The target is a DUF4262 domain-containing protein from Pseudomonas.

Target sequence: MSYAQEMIRDRVEKYGLAIQFAFPTEEDQGPRFAYTIGMTDIGHPELLVIGLPDELAGLVFNQVHDELRTGQRTGAELLIEKILSVPLQVHATDPVKSSAYTIQGDEYYRIRGLMPVYSQLIWPDPAGVYPHQDGFDEDMREIQPYLGIS

Starting binder sequence: SSIIFFEIKLMLYKIFDKLIKEVRKSKDKEELKKKVVKMFKKMIKKIIKKFKKSRKEPDDDDDDDDEEEDKKKLKKLIKFAYYLMYLFFLILP

The two are predicted to dock like this:
């Protein structure tokens, strides 16, 4: 078991949730992103967000996880409101697209004989257009690629 | 040259991440809005300065057909800074 997998396991055991943060480097210049590990254990898709700073992503994931754990959220909602000043839409990912992002999460669940599914939380451009919609700002597609089925 | 644009992008991310931490600690939202505007202007000035510096360095890739491409890259960096500031306003009540 790798050191990264041990740290993920320890956080999931202690908190019920681990959050993976990715930041671009010279060798991997893709967008910044974050995703959860541990939601599968409570019967919910893992969450993935692209383009938000780590502190915002963590805020969103921790709040959704806490609400699910306490029963304040049922998990069937396709819209996450009242965390950011705009709604986050919940979109199932195409596994072909998301697998490039979720390497550590997929390994964590493979070892445990579980099959995670991922939902992307998407946020709108300044005109209120979401990345799956026509008219989304083309310059923002580098910041927030859409990983859903198109 | 493409490395320089990426380095500027990383610098902007770091500036933005520091600002986010300040915003989450502050209780005076109107003062923070003013700080955000000042930081955006600072980001724009840094983009322009670093872009000019990269064009002055000796570089075999700094050829004359690049002016339109350089304008596109500069515009993208300024727009990137704008989107970071937009994200900042997403967390304000």
């Amino acid at each position: 078991m790798s050191y990264a997998q041990e740290m993920i396991r320890d956080r999931v055991e202690k908190y019920g949730l681990a959050i993976q943060f990715a930041f671009p480097t010279e060798e991997d210049q893709g967008p910044r992103f974050a995703y959860t590990i541990g939601m599968t254990d409570i019967g919910h898709p893992e969450l993935l967000v692209i383009g938000l700073p780590d502190e915002l992503a963590g805020l969103v994931f921790n709040q959704v996880h806490d609400e699910l754990r306490t029963g304040q959220r049922t998990g069937a909602e396709l819209l996450i409101e009242k965390i950011l000043s705009v709604p986050l839409q919940v979109h199932a990912t195409d596994p072909v697209k998301s697998s490039a992002y979720t390497i550590q999460g997929d390994e964590y669940y493979r070892i445990r004989g579980l099959m995670p599914v991922y939902s992307q939380l998407i946020w709108p451009d300044p005109a209120g257009v979401y990345p799956h919609q026509d008219g989304f700002d083309e310059d923002m597609r580098e910041i927030q690629p859409y990983l859903g089925i198109s | 040259s493409s490395i320089i644009f990426f380095e500027i992008k990383l610098m902007l991310y770091k500036i933005f991440d520091k600002l986010i931490k300040e915003v989450r600690k502050s209780k005076d939202k109107e003062e923070l809005k003013k700080k955000v505007v000042k930081m955006f202007k600072k980001m724009i000035k840094k983009i322009i300065k670093k872009f000019k510096k990269s064009r002055k360095e000796p570089d075999d890739d700094d050829d004359d057909d690049d002016e339109e491409e350089d304008k596109k890259k500069l515009k993208k960096l300024i727009k990137f800074a704008y989107y970071l500031m937009y994200l900042f306003f997403l967390i304000l009540p």

Every structure here is a prediction, and every effect on binding comes from a calculation on the modelled interface, not from an experiment.

What does F6H/Y83V do to the starting binder? Phe6, in helix 1, rests against the target's Pro24, Thr25, Glu26 and Gln29. Tyr83, in helix 3, touches the target's Pro126, Met140 and Ile143 and hydrogen-bonds to its Asp137.

Computed binding goes up, and this variant becomes the template, the design on which further replacements are made. His6 gains a hydrogen bond to the Thr25 backbone, while Val83 keeps only the nonpolar partners Met140 and Ile143. The binder's Leu10, Tyr13 and Ile20 also pick up contacts, so helix 1 may sit more snugly. Neither replacement can be credited alone.

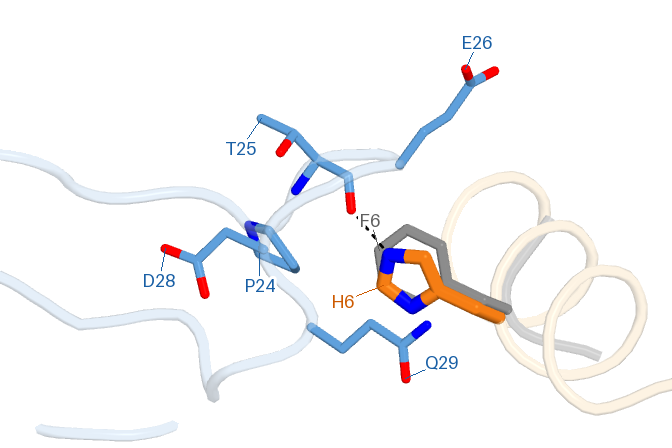
F6H beside target Pro24, Thr25, Glu26, Asp28 and Gln29, with the old side chain in gray, the new one in orange and the target's residues in blue. Dashes in these pictures mark polar contacts in a single prediction; some don't hold up in repeat predictions, and the text doesn't count them.

How does L92F fare? Leu92, in the loop that ends the binder, only grazes the target's Ser85.

The variant ranks level with the template, which stays. Phe92 also just brushes Ser85, so the larger ring apparently finds no extra surface to cover.

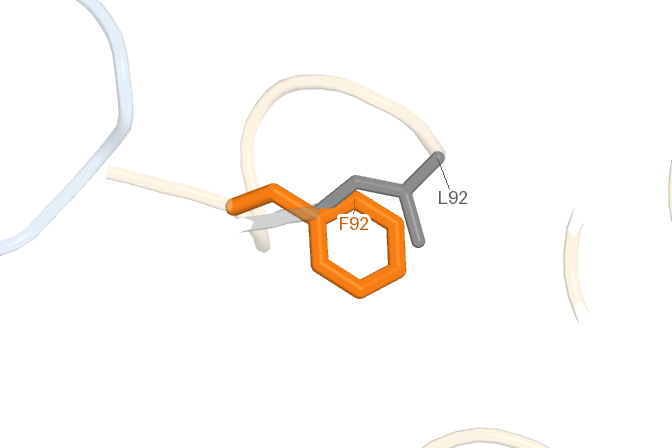
L92F, with no target residue near enough to be drawn.

What follows from L10R/K79Q? Leu10, in helix 1, lies against the target's Pro24, Thr25 and Glu26. Lys79, in helix 3, forms salt bridges with the target's Asp137 and Asp139.

The pair ranks lower and is dropped. Arg10 adds hydrogen bonds to the Thr25 backbone and Gln29, but the binder's His6 loses its own bond to Thr25. Neutral Gln79 touches Asp139 without any charge pairing. These losses may outweigh the gains, though either replacement could be responsible.

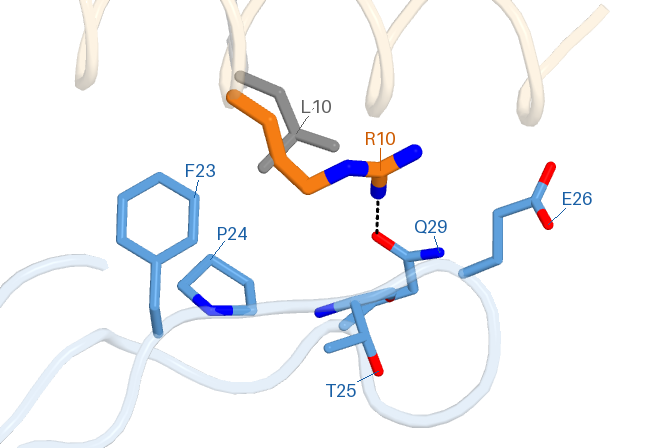
L10R with target Phe23, Pro24, Thr25, Glu26 and Gln29.

Where does D17Q/K76R leave the design? Asp17, in helix 1, makes a salt bridge with the target's Arg32, and Lys76, in helix 3, has only a glancing contact with the target's Asp139.

Computed binding falls sharply, so the template is kept. The variant cannot be placed reliably on the target, leaving no contacts to interpret. Since Arg76 preserves a charge and Gln17 removes one, the lost salt bridge is the likelier suspect.

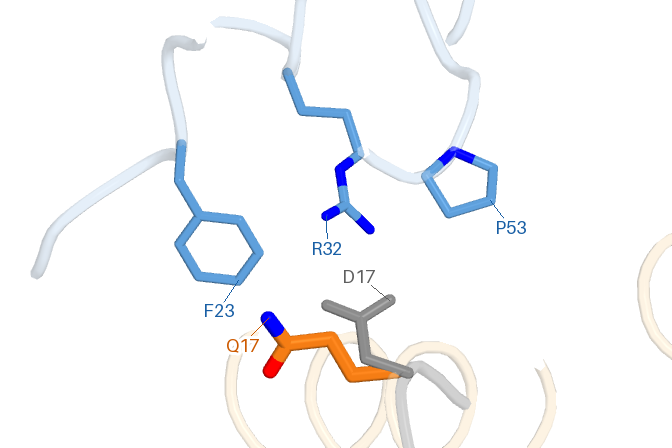
D17Q, overlaid on the template's pose, with target Phe23, Arg32 and Pro53.

What about D17L/Y86K? Besides the binder's Asp17, the partner of target Arg32, this changes Tyr86 in helix 3. That tyrosine lies along the target's Trp123, Pro124, Asp125 and Pro126 and hydrogen-bonds to the backbone of Pro124 and Asp125.

This variant ranks far lower and is set aside, again with no dependable binding arrangement. Leucine cannot pair with arginine's charge, and lysine lacks tyrosine's flat ring and hydroxyl. Either loss might be enough.

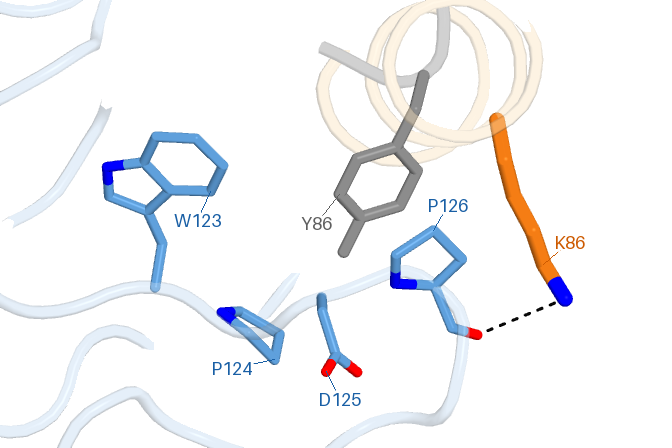
Y86K with target Trp123, Pro124, Asp125 and Pro126.

Does Y13L change anything? Tyr13, in helix 1, contacts the target's Phe23, Pro24 and Arg32.

Computed binding holds about steady, and the template keeps its tyrosine. Leu13 gives up Arg32 but still meets Phe23 and Pro24. This suggests that covering that nonpolar patch matters more than having a ring or hydroxyl.

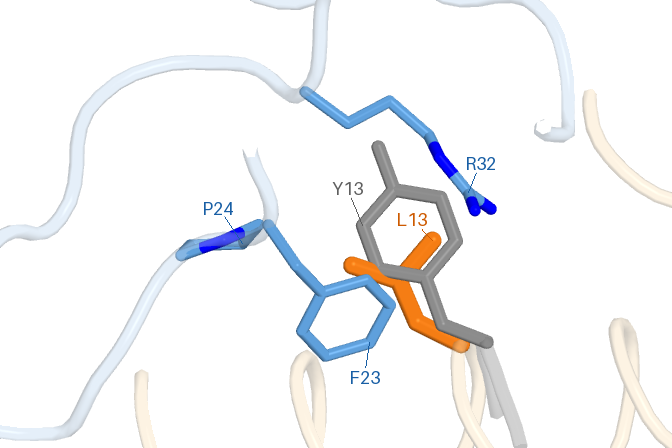
Y13L with target Phe23, Pro24 and Arg32.

What is the effect of Y86D? This time the binder's Tyr86, with its ring and hydroxyl against the target's Trp123 to Pro126 loop, is replaced alone.

A steep drop in computed binding rules the variant out. Asp86 touches only Pro126, and the hydrogen bonds to that loop's backbone are gone. Other contacts shift too, including the loss of binder Val83 against target Ile143. A short, charged side chain probably cannot cover the tryptophan and proline surface or reach the same backbone atoms.

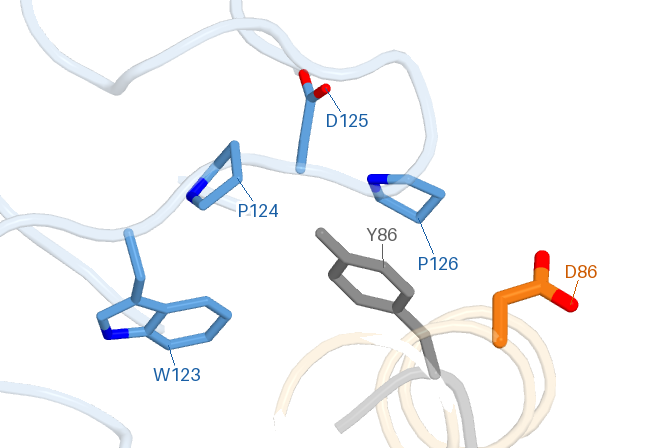
Y86D with target Trp123, Pro124, Asp125 and Pro126.

How does I20S/F89L compare with the template? Ile20, in helix 1, leans on the target's Glu55, while Phe89, late in helix 3, skims the target's Ser85.

It ranks lower and is not kept. Ser20 hardly reaches Glu55, and Leu89 remains in faint contact with Ser85. The binder's Leu90 also loses its backbone hydrogen bonding to Ser85. Less bulk at position 20 or a disturbed helix end could each account for the decline.

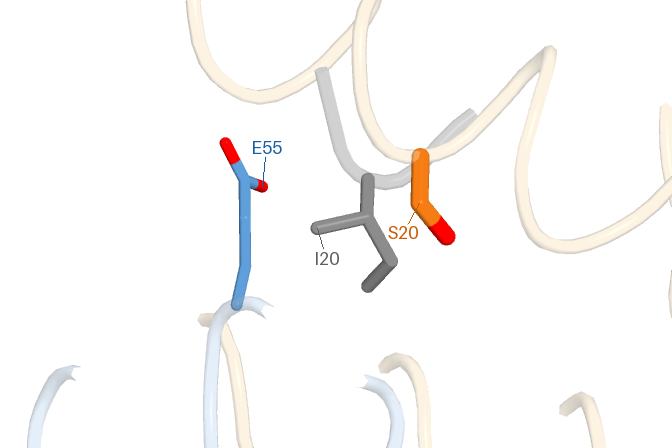
I20S with target Glu55.

What happens with K21L? Lys21, in helix 1, makes only slight contact with the target's Glu55.

There is little change in computed binding, so Lys21 stays. Leu21 is just as distant a neighbor of Glu55. The lysine had no salt bridge to lose, which likely explains why its charge is dispensable.

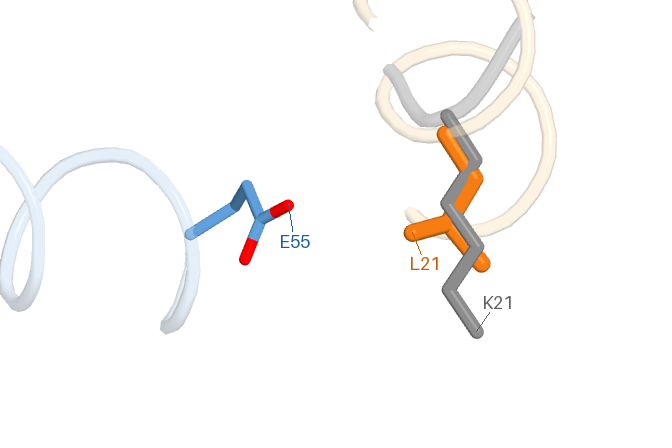
K21L with target Glu55.

And H6Q? His6, in helix 1, hydrogen-bonds to the backbone of the target's Thr25 and sits against Thr25, Glu26 and Gln29.

The variant and template rank about equally, and His6 is retained. Gln6 has its close contact narrowed to Gln29 but preserves the bond to Thr25. An amide seems able to do the histidine ring's polar job.

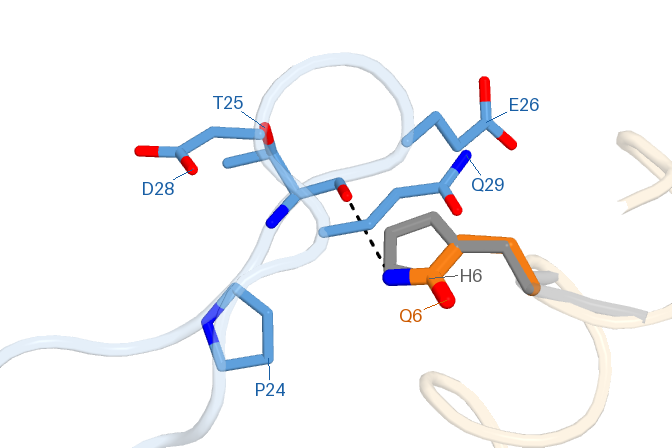
H6Q with target Pro24, Thr25, Glu26, Asp28 and Gln29.

What does I20L bring? The binder's Ile20, which rests against the target's Glu55, is exchanged for a side chain of equal size and different branching.

Computed binding is essentially unchanged, as is the template. Leu20 meets the target's Pro53 instead of Glu55, apparently trading one contact for another of similar worth.

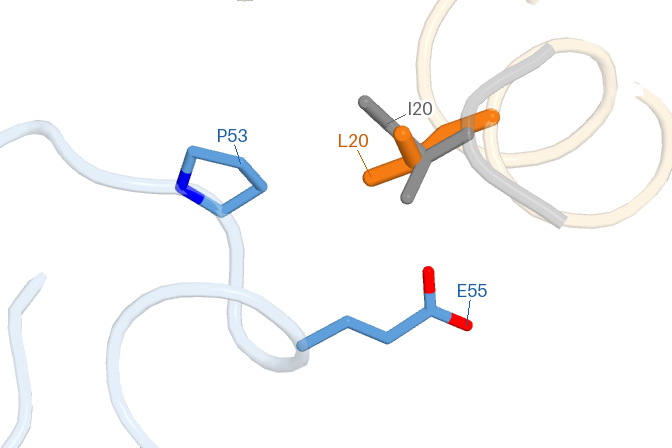
I20L with target Pro53 and Glu55.

How does the design respond to L10A? The binder's Leu10 covers the target's Pro24, Thr25 and Glu26.

Computed binding goes down, and Leu10 stays. Ala10 makes no consistent contact with the target, and the binder's Tyr13 loses touch with Pro24. A lone methyl group is probably too short to reach this loop.

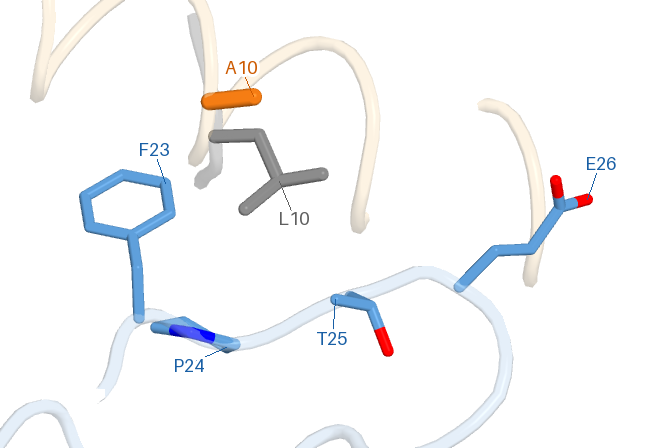
L10A with target Phe23, Pro24, Thr25 and Glu26.

What comes of Y13I/D17V? These binder residues lie one turn apart in helix 1, Tyr13 against the target's Phe23, Pro24 and Arg32, and Asp17 salt-bridged to that same arginine.

The variant ranks far below the template and is discarded. No trustworthy model of the complex emerges. The tolerance of Leu13 points toward the loss of Asp17, but isoleucine and valine both branch next to the backbone and may also suit the helix less well.

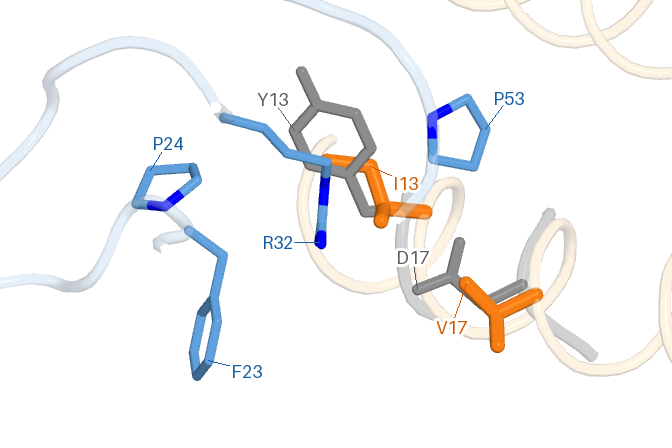
Y13I/D17V with target Phe23, Pro24, Arg32 and Pro53.

What is the result of D17E/F80I? The first replacement lengthens the binder's acidic partner for target Arg32. The second changes Phe80, in helix 3, which contacts the target's Ile143.

Computed binding goes down a long way, leaving the template in place. Glu17 no longer pairs with Arg32. It hydrogen-bonds to the backbone of the target's Asp54 and Glu55, close to their like charges. The binder's Tyr13 loses Phe23 and Pro24, and Ile80 scarcely reaches Ile143. Aspartate's length may matter as well as its charge, although F80I could share the blame.

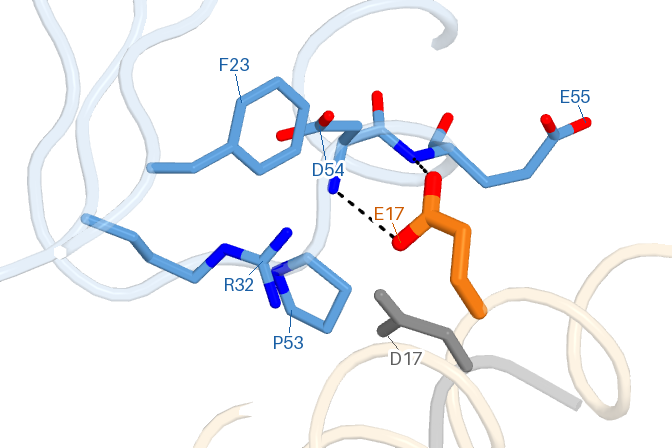
D17E with target Phe23, Arg32, Pro53, Asp54 and Glu55.

What does Y82V do? Tyr82, in helix 3, touches the target's Pro126.

The ranking hardly moves, and the template is unchanged. Val82 has no persistent target contact, so the tyrosine's contribution seems small, perhaps because the binder's Tyr86 also covers Pro126.

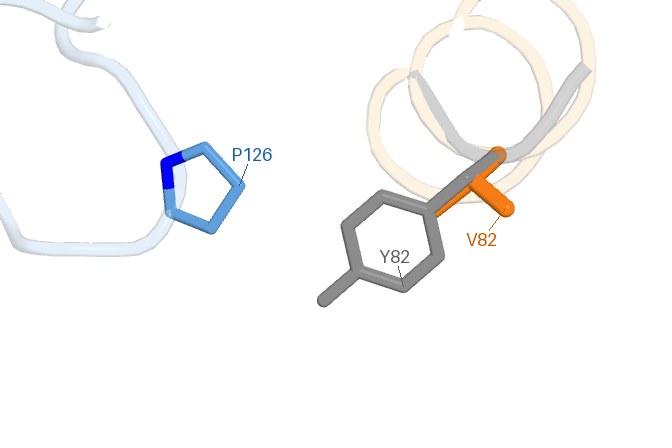
Y82V with target Pro126.

How does L87I turn out? Leu87, in helix 3, sits against the target's Trp123.

This variant ranks higher and becomes the template. Ile87 keeps Trp123 and also reaches the target's Pro53. With size and hydrophobicity unchanged, the likely reason is shape: the different branching lets one side chain meet nonpolar surfaces on separate target loops.

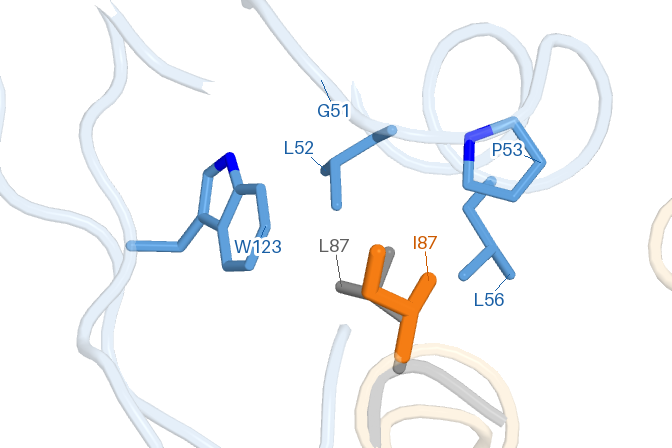
L87I with target Gly51, Leu52, Pro53, Leu56 and Trp123.

Does F5M make a difference? Phe5, near the start of helix 1, has no lasting contact with the target.

Computed binding stays about where it was, and Phe5 remains. Met5 does not engage the target either, which fits a position outside the interface. The binder's Leu90 gains contact with target Trp123, without evident benefit.

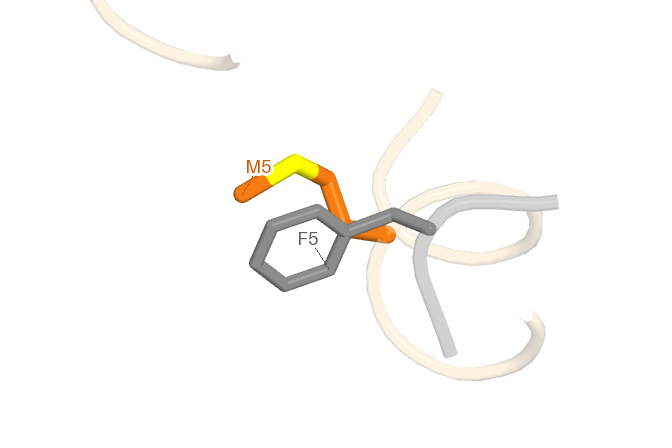
F5M, with no target residue within drawing range.

What happens with L92K? In the current template, Leu92 in the binder's terminal loop lies against the target's Ile83, Leu84 and Ser85.

Computed binding goes up, and the replacement is adopted. Lys92 hydrogen-bonds to the backbone of the target's Lys82 and lies along Lys82, Ile83 and Leu84. The binder's Leu90 gains Trp123, while its Lys79 loses the salt bridge to Asp139. Lysine's long carbon chain and polar tip may supply both packing and a hydrogen bond, which neither leucine nor phenylalanine side chains can do.

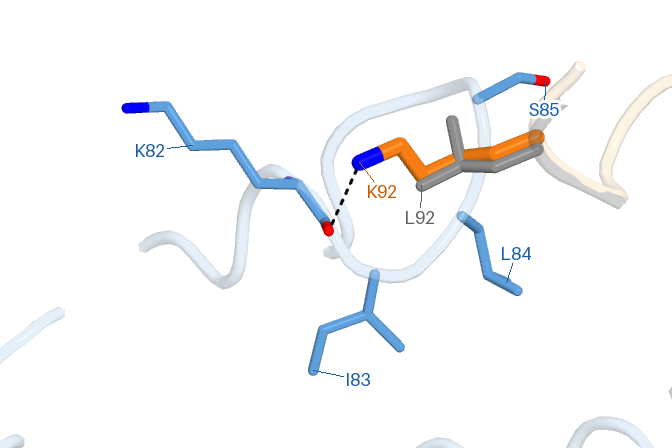
L92K with target Lys82, Ile83, Leu84 and Ser85.

The best design overall carries F6H/Y83V/L87I/L92K. It ranks far higher than the starting binder, and its interface is predicted with confidence.

Final binder sequence: SSIIFHEIKLMLYKIFDKLIKEVRKSKDKEELKKKVVKMFKKMIKKIIKKFKKSRKEPDDDDDDDDEEEDKKKLKKLIKFAYVLMYIFFLIKP

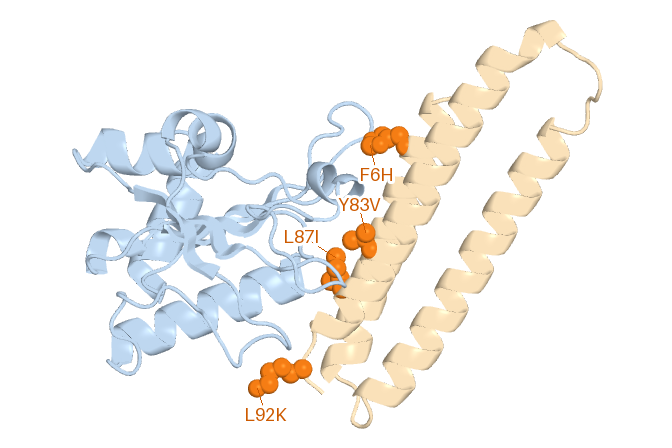
The whole final complex, with the target in pale blue, the binder in pale orange and the side chains that differ from the start as orange spheres.

For this target, the predictions favor tyrosine at binder position 86, covering the target's Trp123 to Pro126 loop and bonding to its backbone. They also favor aspartate at 17, paired with target Arg32. Every variant lacking it ranks far lower, though each carries a second replacement.

Elsewhere on binder helix 1, they favor histidine or glutamine at 6 for the target's Thr25 backbone, leucine at 10 against Pro24 to Glu26, tyrosine or leucine at 13 over Phe23, and isoleucine or leucine at 20 near Pro53 and Glu55. On helix 3 and beyond, they favor isoleucine at 87 between target Pro53 and Trp123, and lysine at 92 reaching the target's Lys82 backbone. The best design also holds Lys79 by target Asp137, and Phe80 and Val83 by target Ile143, none of them tested alone. Its Arg24 salt bridge to target Glu55 and Leu90 backbone bond to target Ser85 are modelled, but neither binder residue is ever replaced.

Binder positions 5, 21 and 82 tolerate the replacements tried. The predictions argue against a short acid at 86 or alanine at 10 and, less directly, against removing or lengthening the acid at 17, shrinking position 20 or neutralizing position 79.